Designing a nanobody against a helical face of bacterioferritin

An exposed helical surface poses a chemical problem: its nonpolar patches lie among charged and amide side chains, and a binder must cover the former without leaving the latter stripped of water and unpaired. The site studied here, on the iron-storage protein bacterioferritin, mixed phenylalanine, proline and alanine with lysine, arginine, aspartate and glutamine.

Target sequence: MKDVQKTIQFLQKAATRLSAVALNHKIASKIFESQGFSKLAEKYAEHSASEMGFVEQFYERILDLDGEIQQEAVPAEQVPHDVEAYFQYDLQVSLDGVPQIEAAINSGIFDITTLELMKAYYQDEEEDLNWTKAQLDLIKLIGKQNYLVNQL

Starting nanobody: EVQLLESGGGLVQPGGSLRLSCAASGFTLEDDNMYWVRQAPGKGPEWVSTIFAIDGGPYYADSVKGRFTISRDNSKNTLYLQMNSLRAEDTAVYYCAKGDIFTPRGQFDYRGQGTLVTVSS

Folding the sequences together gives this model.
């Protein structure tokens, strides 16, 4: 059953979490840049920008539904400085988030416009999950040192 | 004020069953994602099970899948964990926790003292 109040609540929490993830990715981008891994730095800068784009769309959708946007507190998180450790951390972020987006899509609470936005968000998150898993798999195949040389 | 009170732990033999309860007050349990987390002696917290507010769909750690069932009774504002086919490695203090949508596993809001489950022959 469609439920506009649950829709606004979900959009708000998604925006809060995704903005924190975007900041985490931006921090990782700067860490990798300082380590000389320019390709990884660029990749995470692009991830951060894309995620903030979804946050903006979530805010716009809340307002279109006559909701109010809140700036919510988020707990501090560590940002692993080691590339492989960061991939393991980031993979877990995706593994925690993707099922919640899917459950919301399948719940039937979203109007058509919100449903299309959530499907796009789901696809983006699944692509990020698959990319991170592929990086960890590549490290296993060619070794960490060879992987990192390719990221300069 | 949010309060969670775990109960139903005890000593049980391998293969046995227990049902844990988590009585919630200060919030409507149905409106939040709810979690079971356990901590074995000398180890860090281990996520066990989640029930999502949005659809009530349960999720389980691989180590307990098929043996444990999370559920809730909204009229009693109570979360449950049915534990079957218990093994020695299930020995732990079990906590329930609440979280907002998307709460990371390491940031669960624990309010109770937990309930001890001991699986021993």
């Amino acid at each position: 059953m469609k439920d506009v109040q649950k829709t606004i609540q979900f959009l708000q929490k998604a925006a809060t979490r995704l903005s924190a993830v975007a900041l985490n990715h931006k921090i990782a981008s700067k860490i990798f840049e300082s380590q000389g891994f320019s390709k990884l730095a660029e990749k995470y800068a692009e991830h951060s920008a894309s995620e903030m784009g979804f946050v903006e769309q979530f805010y716009e959708r809340i307002l279109d539904l006559d909701g109010e946007i809140q700036q919510e507190a988020v707990p501090a998180e560590q940002v692993p400085h080691d590339v492989e450790a960061y991939f393991q951390y980031d993979l877990q972020v995706s593994l925690d988030g993707v099922p919640q987006i899917e459950a919301a899509i399948n719940s039937g609470i979203f109007d058509i416009t919100t449903l299309e936005l959530m499907k796009a968000y789901y696809q983006d998150e699944e692509e990020d999950l698959n990319w991170t898993k592929a990086q960890l798999d590549l490290i296993k195949l060619i070794g960490k040192q060879n992987y990192l040389v390719n990221q300069l | 004020e949010v309060q969670l009170l775990e109960s139903g732990g005890g000593l049980v033999q391998p293969g046995g069953s227990l049902r844990l309860s988590c009585a919630a007050s200060g919030f409507t349990l149905e409106d939040d994602n709810m979690y079971w987390v356990r901590q074995a002696p000398g180890k860090g917290p281990e996520w066990v099970s989640t029930i999502f507010a949005i659809d009530g769909g349960p999720y389980y750690a691989d180590s307990v899948k098929g043996r444990f069932t999370i559920s809730r009774d909204n009229s009693k504002n109570t979360l449950y964990l049915q534990m079957n086919s218990l093994r020695a490695e299930d020995t732990a203090v079990y906590y329930c926790a609440k979280g907002d949508i998307f709460t990371p596993r390491g940031q669960f809001d624990y309010r109770g003292q937990g309930t001890l489950v001991t699986v021993s022959s």

All structures and changes in binding were predicted by computation, and none was measured. Numbering runs sequentially along each chain rather than by an antibody scheme, and residues belong to the nanobody unless assigned to the target. Each trial was compared with the parent sequence, the best design up to that point.

1. The mutations p.Asn33Leu/p.Phe52Asp replaced a CDR1 asparagine hydrogen-bonded to target Gln100 and a CDR2 ring lying against target Pro99, Gln100 and Ala103. The variant ranked far lower and could not be placed reliably. Losing the hydrogen bond or putting a carboxylate on a largely nonpolar patch could each have been costly.

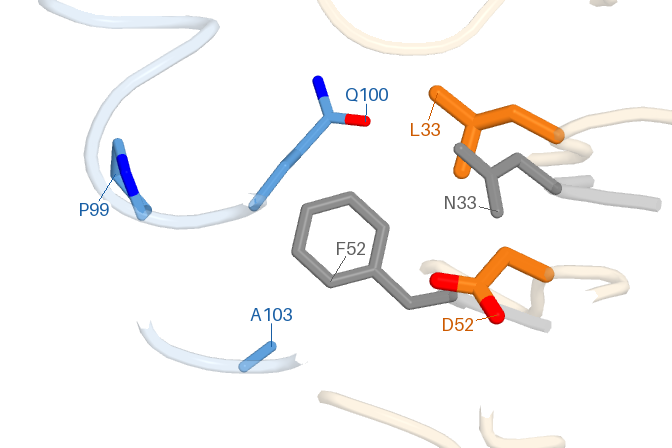
The sites of p.Asn33Leu/p.Phe52Asp with target Pro99, Gln100 and Ala103, with old side chains in gray, new ones in orange and target residues in blue. The close-ups each come from a single predicted structure, whose polar contacts are dashed; the text follows the consensus of the predictions, so the two can differ.

2. In p.Ile54Val/p.Phe102Arg, the isoleucine had touched target Ala103, Ala104 and Ile109. Phe102, in CDR3, had nestled among target Phe10, Lys13, Ala14, Arg17, Gly97, Gln100 and Ile101, its backbone hydrogen-bonded to that glutamine. The pair underperformed severely in silico, leaving the binding mode uncertain. Arginine probably suited poorly a partly nonpolar pocket already flanked by positive charges.

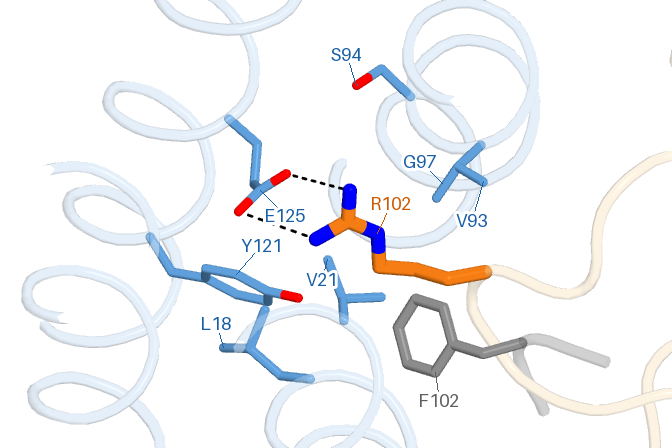
The mutation p.Phe102Arg, with target residues including Leu18, Val21, Tyr121 and Glu125.

3. Next came p.Asp31Gln/p.Phe52His/p.Asp55Leu/p.Gln107Ile. Asp31 had lacked a steady partner, Phe52 had covered the patch around target Pro99, Asp55 had grazed target Ala103, and Gln107 had met target Pro75. The set was predicted to destabilize the complex greatly, and no dependable geometry emerged. The smaller, more polar ring at 52 was one plausible cause.

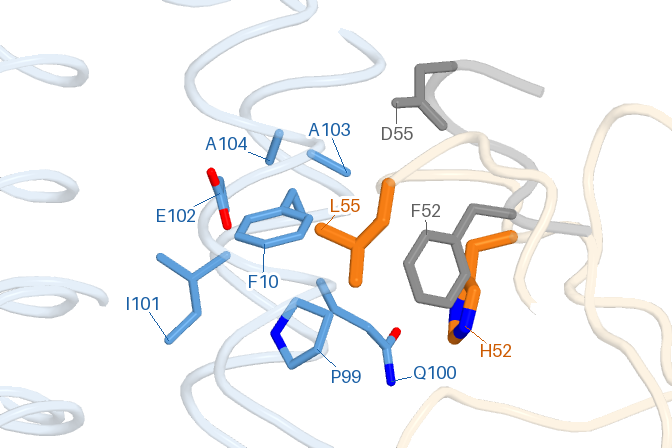
The mutations p.Phe52His/p.Asp55Leu, overlaid on the parent's pose, with target Phe10 and Pro99 through Ala104.

4. With p.Phe52Asn/p.Phe102Leu, the nanobody exchanged its ring beside target Pro99 and its ring in the pocket between target Phe10 and Gln100. It ranked far below the parent sequence. New contacts could not be assigned, but the smaller side chains presumably covered less of these surfaces.

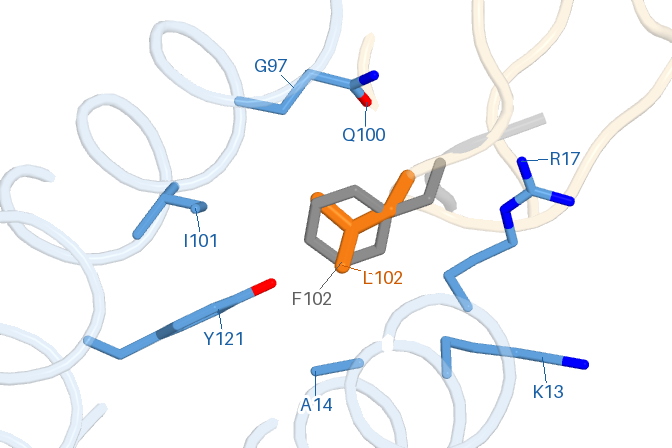
The mutation p.Phe102Leu amid target residues including Lys13, Ala14, Arg17 and Gln100.

5. The combination p.Asp55Asn/p.Ile101Phe/p.Arg105Pro/p.Gln107His altered, respectively, a glancing contact with target Ala103, packing against target Phe10 and Lys13, a salt bridge to target Asp96 and a contact with target Pro75. The ranking was essentially unchanged, and the parent sequence stayed. Asn55 met target Ala103 and Ser107, Phe101 added target Gln9, and His107 kept the old contact, while Pro105 only brushed target Asp96. Extra packing may have offset the lost salt bridge.

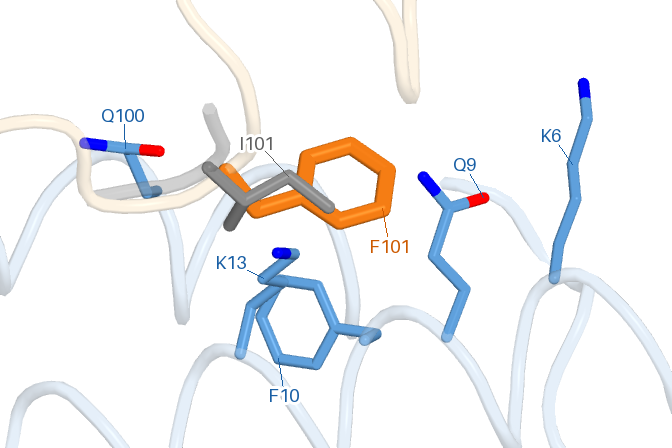
The mutation p.Ile101Phe with target Lys6, Gln9, Phe10, Lys13 and Gln100.

6. In p.Phe52Thr/p.Ile54Trp/p.Tyr59Met/p.Asp100Trp, the three CDR2 residues had together covered target Pro99, Gln100, Ala103, Ala104 and Ile109, and Asp100 had paired with target Lys13. This variant underperformed in silico. Without a trustworthy model, loss of the ring at 52 could not be distinguished from possible crowding by the tryptophans.

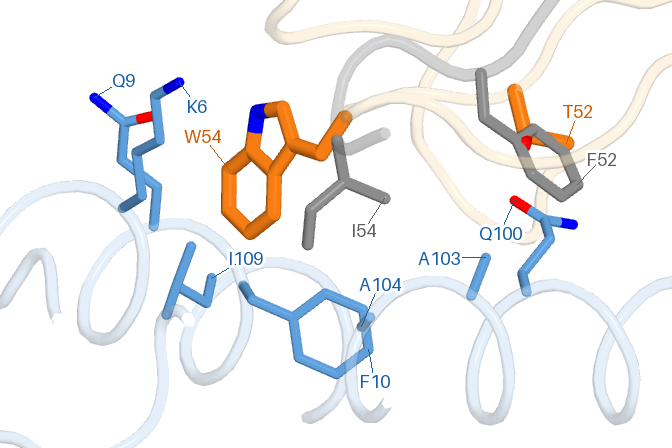
The mutations p.Phe52Thr/p.Ile54Trp with target residues including Phe10, Gln100, Ala103 and Ile109.

7. The set p.Asp55Ser/p.Tyr59Met/p.Asp100Tyr/p.Arg105Tyr changed a light contact with target Ala103, packing against target Pro99, and the salt bridges to target Lys13 and Asp96. It ranked higher and became the parent sequence. Ser55 settled against target Ala103 and Ala104, Met59 retained target Pro99, and Tyr100 met target Pro75. Tyr105 lay against target Gln92, with a backbone hydrogen bond to target Asp96. Ile54 left its former partners for target Lys6, which also gained a salt bridge from Glu30, and Asp31 hydrogen-bonded to target Gln9. A small, neutral residue at 55 may have let the loops reseat, although no mutation was isolated.

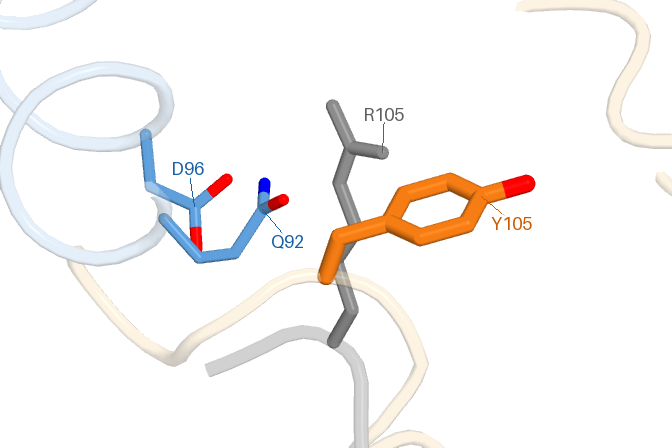
The mutation p.Arg105Tyr beside target Gln92 and Asp96.

8. The mutations p.Asn33Gln/p.Ser55Asn enlarged the partner of target Gln100 and the residue against target Ala103 and Ala104. Strong destabilization was predicted. Gln33 kept the hydrogen bond, but Asn55 merely skimmed target Ala103 and Ser107, Ile54 returned to its original partners, and Asp31 lost target Gln9. Asparagine had been tolerated at 55 in trial 5, so it may have conflicted specifically with the newer loop arrangement.

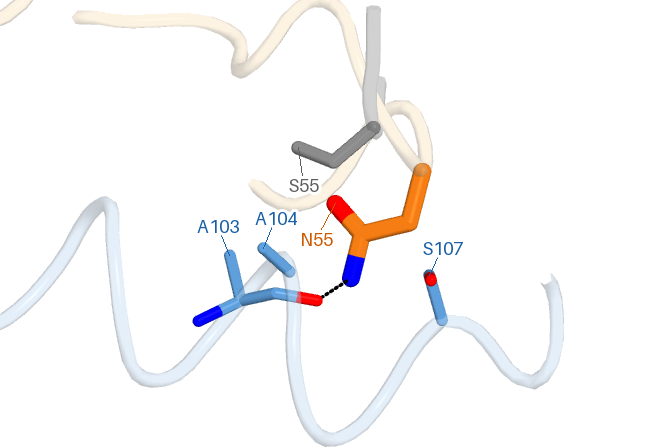
The mutation p.Ser55Asn with target Ala103, Ala104 and Ser107.

9. The same residues, facing target Gln100 and the two target alanines, were made smaller by p.Asn33Ser/p.Ser55Ala. The result ranked lower. Ser33 scarcely reached target Gln100, Ala55 moved to target Ile109, and Phe102 lost target Lys13. Serine was probably too short for the hydrogen bond, and the missing hydroxyl at 55 may also have mattered.

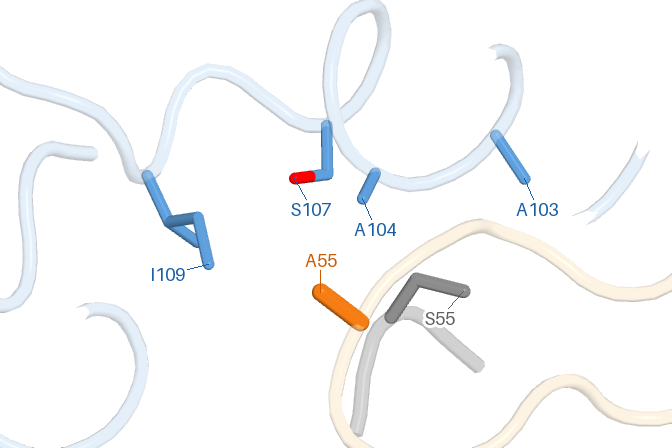
The mutation p.Ser55Ala with target Ala103, Ala104, Ser107 and Ile109.

10. In p.Phe52Tyr/p.Ile101Gln/p.Thr103Arg/p.Tyr105Gln, Phe52 had covered the target Pro99 patch, Ile101 had touched target Phe10 and Lys13, Thr103 had grazed target Asp96, and Tyr105 had engaged target Gln92 and Asp96. The variant underperformed by a wide margin in silico and had no reliable placement. Making several packing residues more polar was a possible cause.

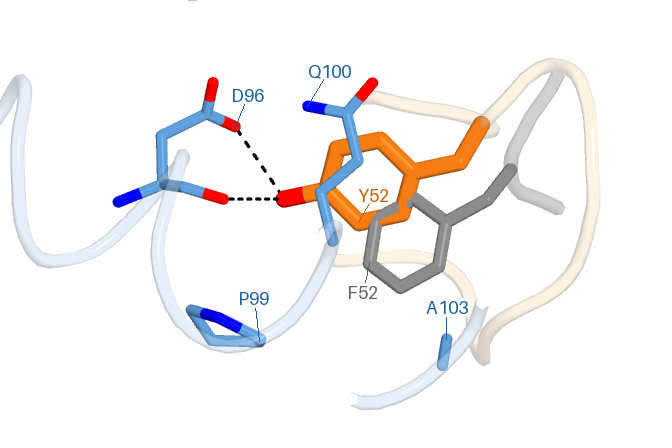
The mutation p.Phe52Tyr with target Asp96, Pro99, Gln100 and Ala103.

11. The pair p.Asn33Gln/p.Tyr105Leu changed the amide bonded to target Gln100 and the ring against target Gln92. It was predicted to destabilize the complex. Hydrogen bonds to target Gln100 and Asp96 survived, but the packing against target Gln92 disappeared. Either that loss or a poorer fit of the longer amide could have contributed.

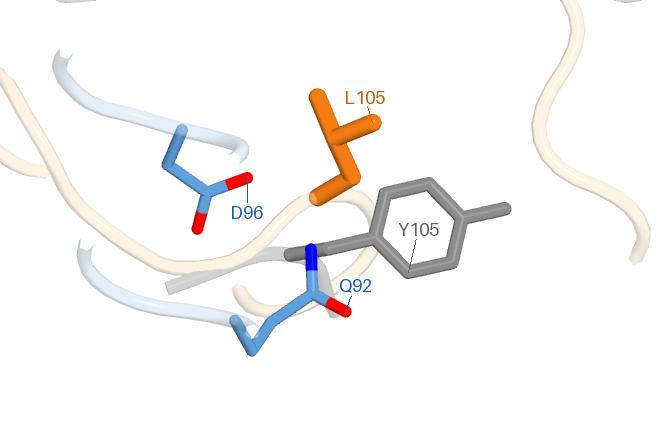
The mutation p.Tyr105Leu near target Gln92 and Asp96.

12. With p.Tyr105Pro/p.Phe108Tyr, the partner of target Gln92 and Asp96 changed alongside a CDR3 residue lacking steady target contact. The variant ranked about level with the parent sequence and was not kept. Pro105 rested against target Asp96, while Tyr108 found no lasting partner, suggesting that the ring at 105 was dispensable.

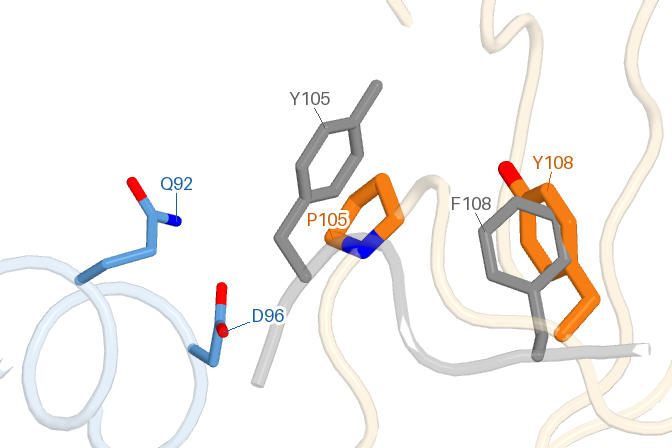
The mutations p.Tyr105Pro/p.Phe108Tyr with target Gln92 and Asp96.

13. The mutations p.Glu30Tyr/p.Phe52Pro replaced the carboxylate paired with target Lys6 and the ring over target Pro99, Gln100 and Ala103. A far lower ranking followed, with no credible binding geometry. Tyrosine could not supply the negative charge, and proline may have distorted CDR2 as well as removing aromatic surface.

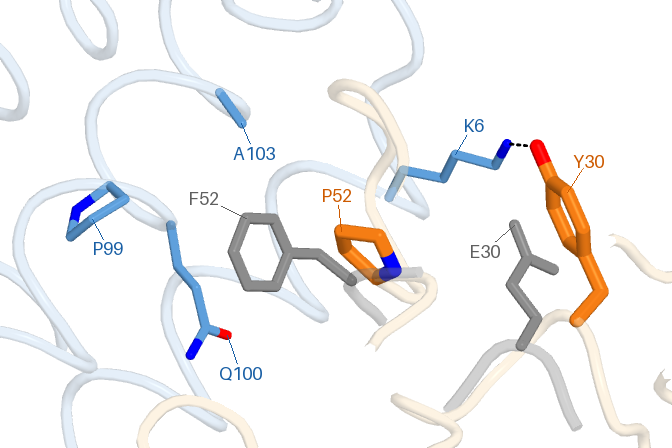
The mutations p.Glu30Tyr/p.Phe52Pro with target Lys6, Pro99, Gln100 and Ala103.

14. Before p.Asn33Glu/p.Pro104Ser, the asparagine had bonded to target Gln100 and the proline had leaned on target Arg17. The pair underperformed heavily in silico, and its contacts remained uncertain. Burying a charge at 33 or loosening CDR3 might have been responsible.

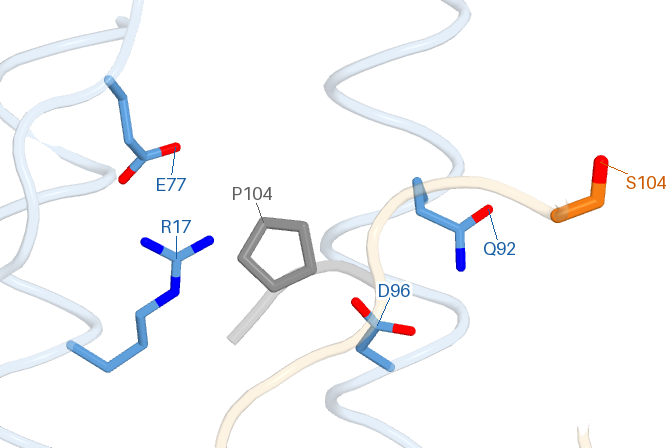
The mutation p.Pro104Ser, overlaid on the parent's pose, with target Arg17, Glu77, Gln92 and Asp96.

15. In p.Phe102Tyr/p.Tyr105Trp, the ring in the pocket by target Phe10 and Ala14 gained a hydroxyl, and the ring against target Gln92 grew. The variant ranked lower. The nanobody shifted, bringing Tyr102 against target Arg17, Ala20 and Glu77, with a hydrogen bond to the last, while Trp105 hardly met target Gln92. Asp31 traded target Gln9 for target Lys13, and Ile101 traded target Phe10 for target Arg17. The pocket may have been unable to accommodate the hydroxyl.

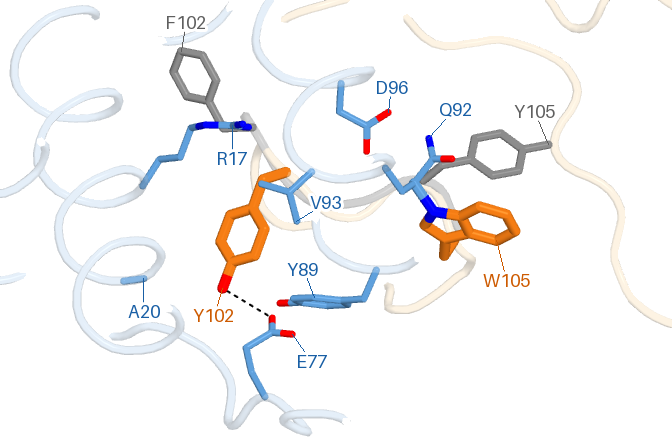
The mutations p.Phe102Tyr/p.Tyr105Trp with target residues including Arg17, Ala20, Glu77 and Gln92.

16. The reversions p.Tyr100Asp/p.Tyr105Arg removed the rings against target Pro75 and Gln92. This design outperformed the parent sequence in silico and replaced it. Salt bridges to target Lys13 and Asp96 returned, the backbone hydrogen bond at 105 persisted, and Phe102 regained target Ile101. Complementary charges probably helped. By implication, the gain in trial 7 had come from Ser55, Met59 or both.

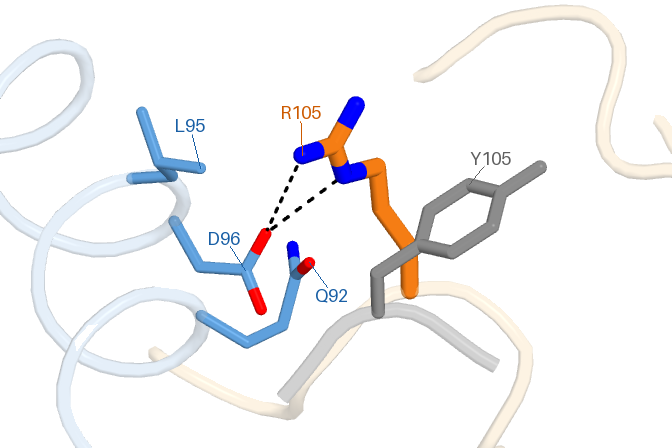
The mutation p.Tyr105Arg with target Gln92, Leu95 and Asp96.

17. Neither residue changed by p.Ala53Gly/p.Phe108Tyr, in CDR2 and CDR3 respectively, had touched the target steadily. The pair was predicted to stabilize the complex and was carried forward. The new residues made no steady contacts either, so contacts did not explain the gain. Glycine might have eased the backbone conformation next to Phe52, but it was never tested alone.

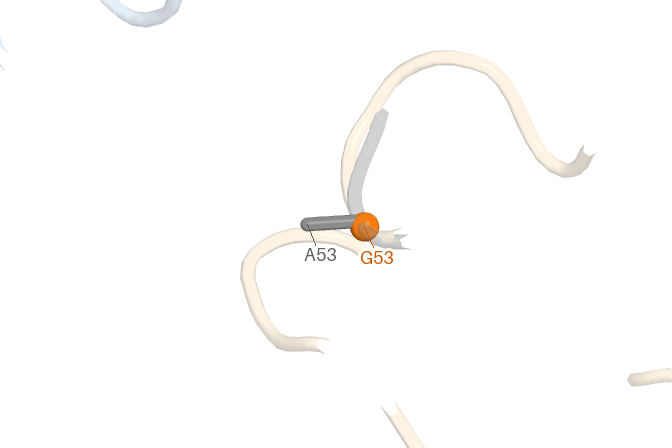
The mutation p.Ala53Gly, with no target residue near enough to be drawn.

18. In p.Asp31Ile/p.Ser55Ile/p.Asp100Ser/p.Arg105Ile, Asp31 had bonded to target Gln9, Ser55 had met target Ala103 and Ala104, Asp100 had by now only brushed target Lys13, and Arg105 had paired with target Asp96. The variant ranked far lower and could not be positioned with confidence. Isoleucine side chains could not reproduce the polar interactions, and one may have crowded the target alanines.

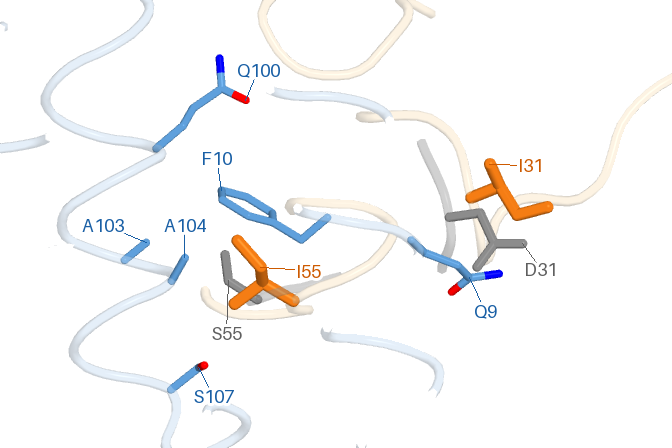
The mutations p.Asp31Ile/p.Ser55Ile with target residues including Gln9, Phe10, Ala103 and Ala104.

The best design was that of trial 17, carrying p.Ala53Gly/p.Asp55Ser/p.Tyr59Met/p.Phe108Tyr. It ranked far higher than the starting nanobody, and its interface was predicted with confidence.

Final sequence: EVQLLESGGGLVQPGGSLRLSCAASGFTLEDDNMYWVRQAPGKGPEWVSTIFGISGGPMYADSVKGRFTISRDNSKNTLYLQMNSLRAEDTAVYYCAKGDIFTPRGQYDYRGQGTLVTVSS

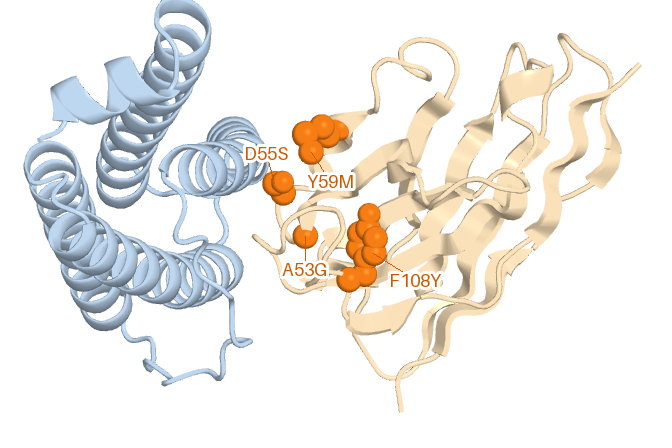
The whole final complex, with the target in pale blue, the nanobody in pale orange and side chains that differ from the start as orange spheres.

For this target, the predictions favored a core of two phenylalanines and a short amide: Phe102 in the pocket by target Phe10 and Ala14, Phe52 over target Pro99 and Ala103, and Asn33 bonded to target Gln100. Every variant that altered one of them ranked lower, although each also carried other mutations. Nonpolar Ile54, Met59, Ile101 and Pro104 extended the packing, and a small serine at 55 suited the target alanines. Gly53 and Tyr108 were favored as a pair without steady target contact.

Around that core, the predictions favored complementary polar groups: Glu30 for target Lys6, Asp31 for target Gln9, and Arg105 for target Asp96, together with Asp100 near target Lys13. Positions 100 and 105 were more forgiving than the core. The changes to avoid, on this computed evidence, were shrinking either phenylalanine or making it more polar, altering the length or chemistry of Asn33, and adding bulk at 55 once serine was seated there.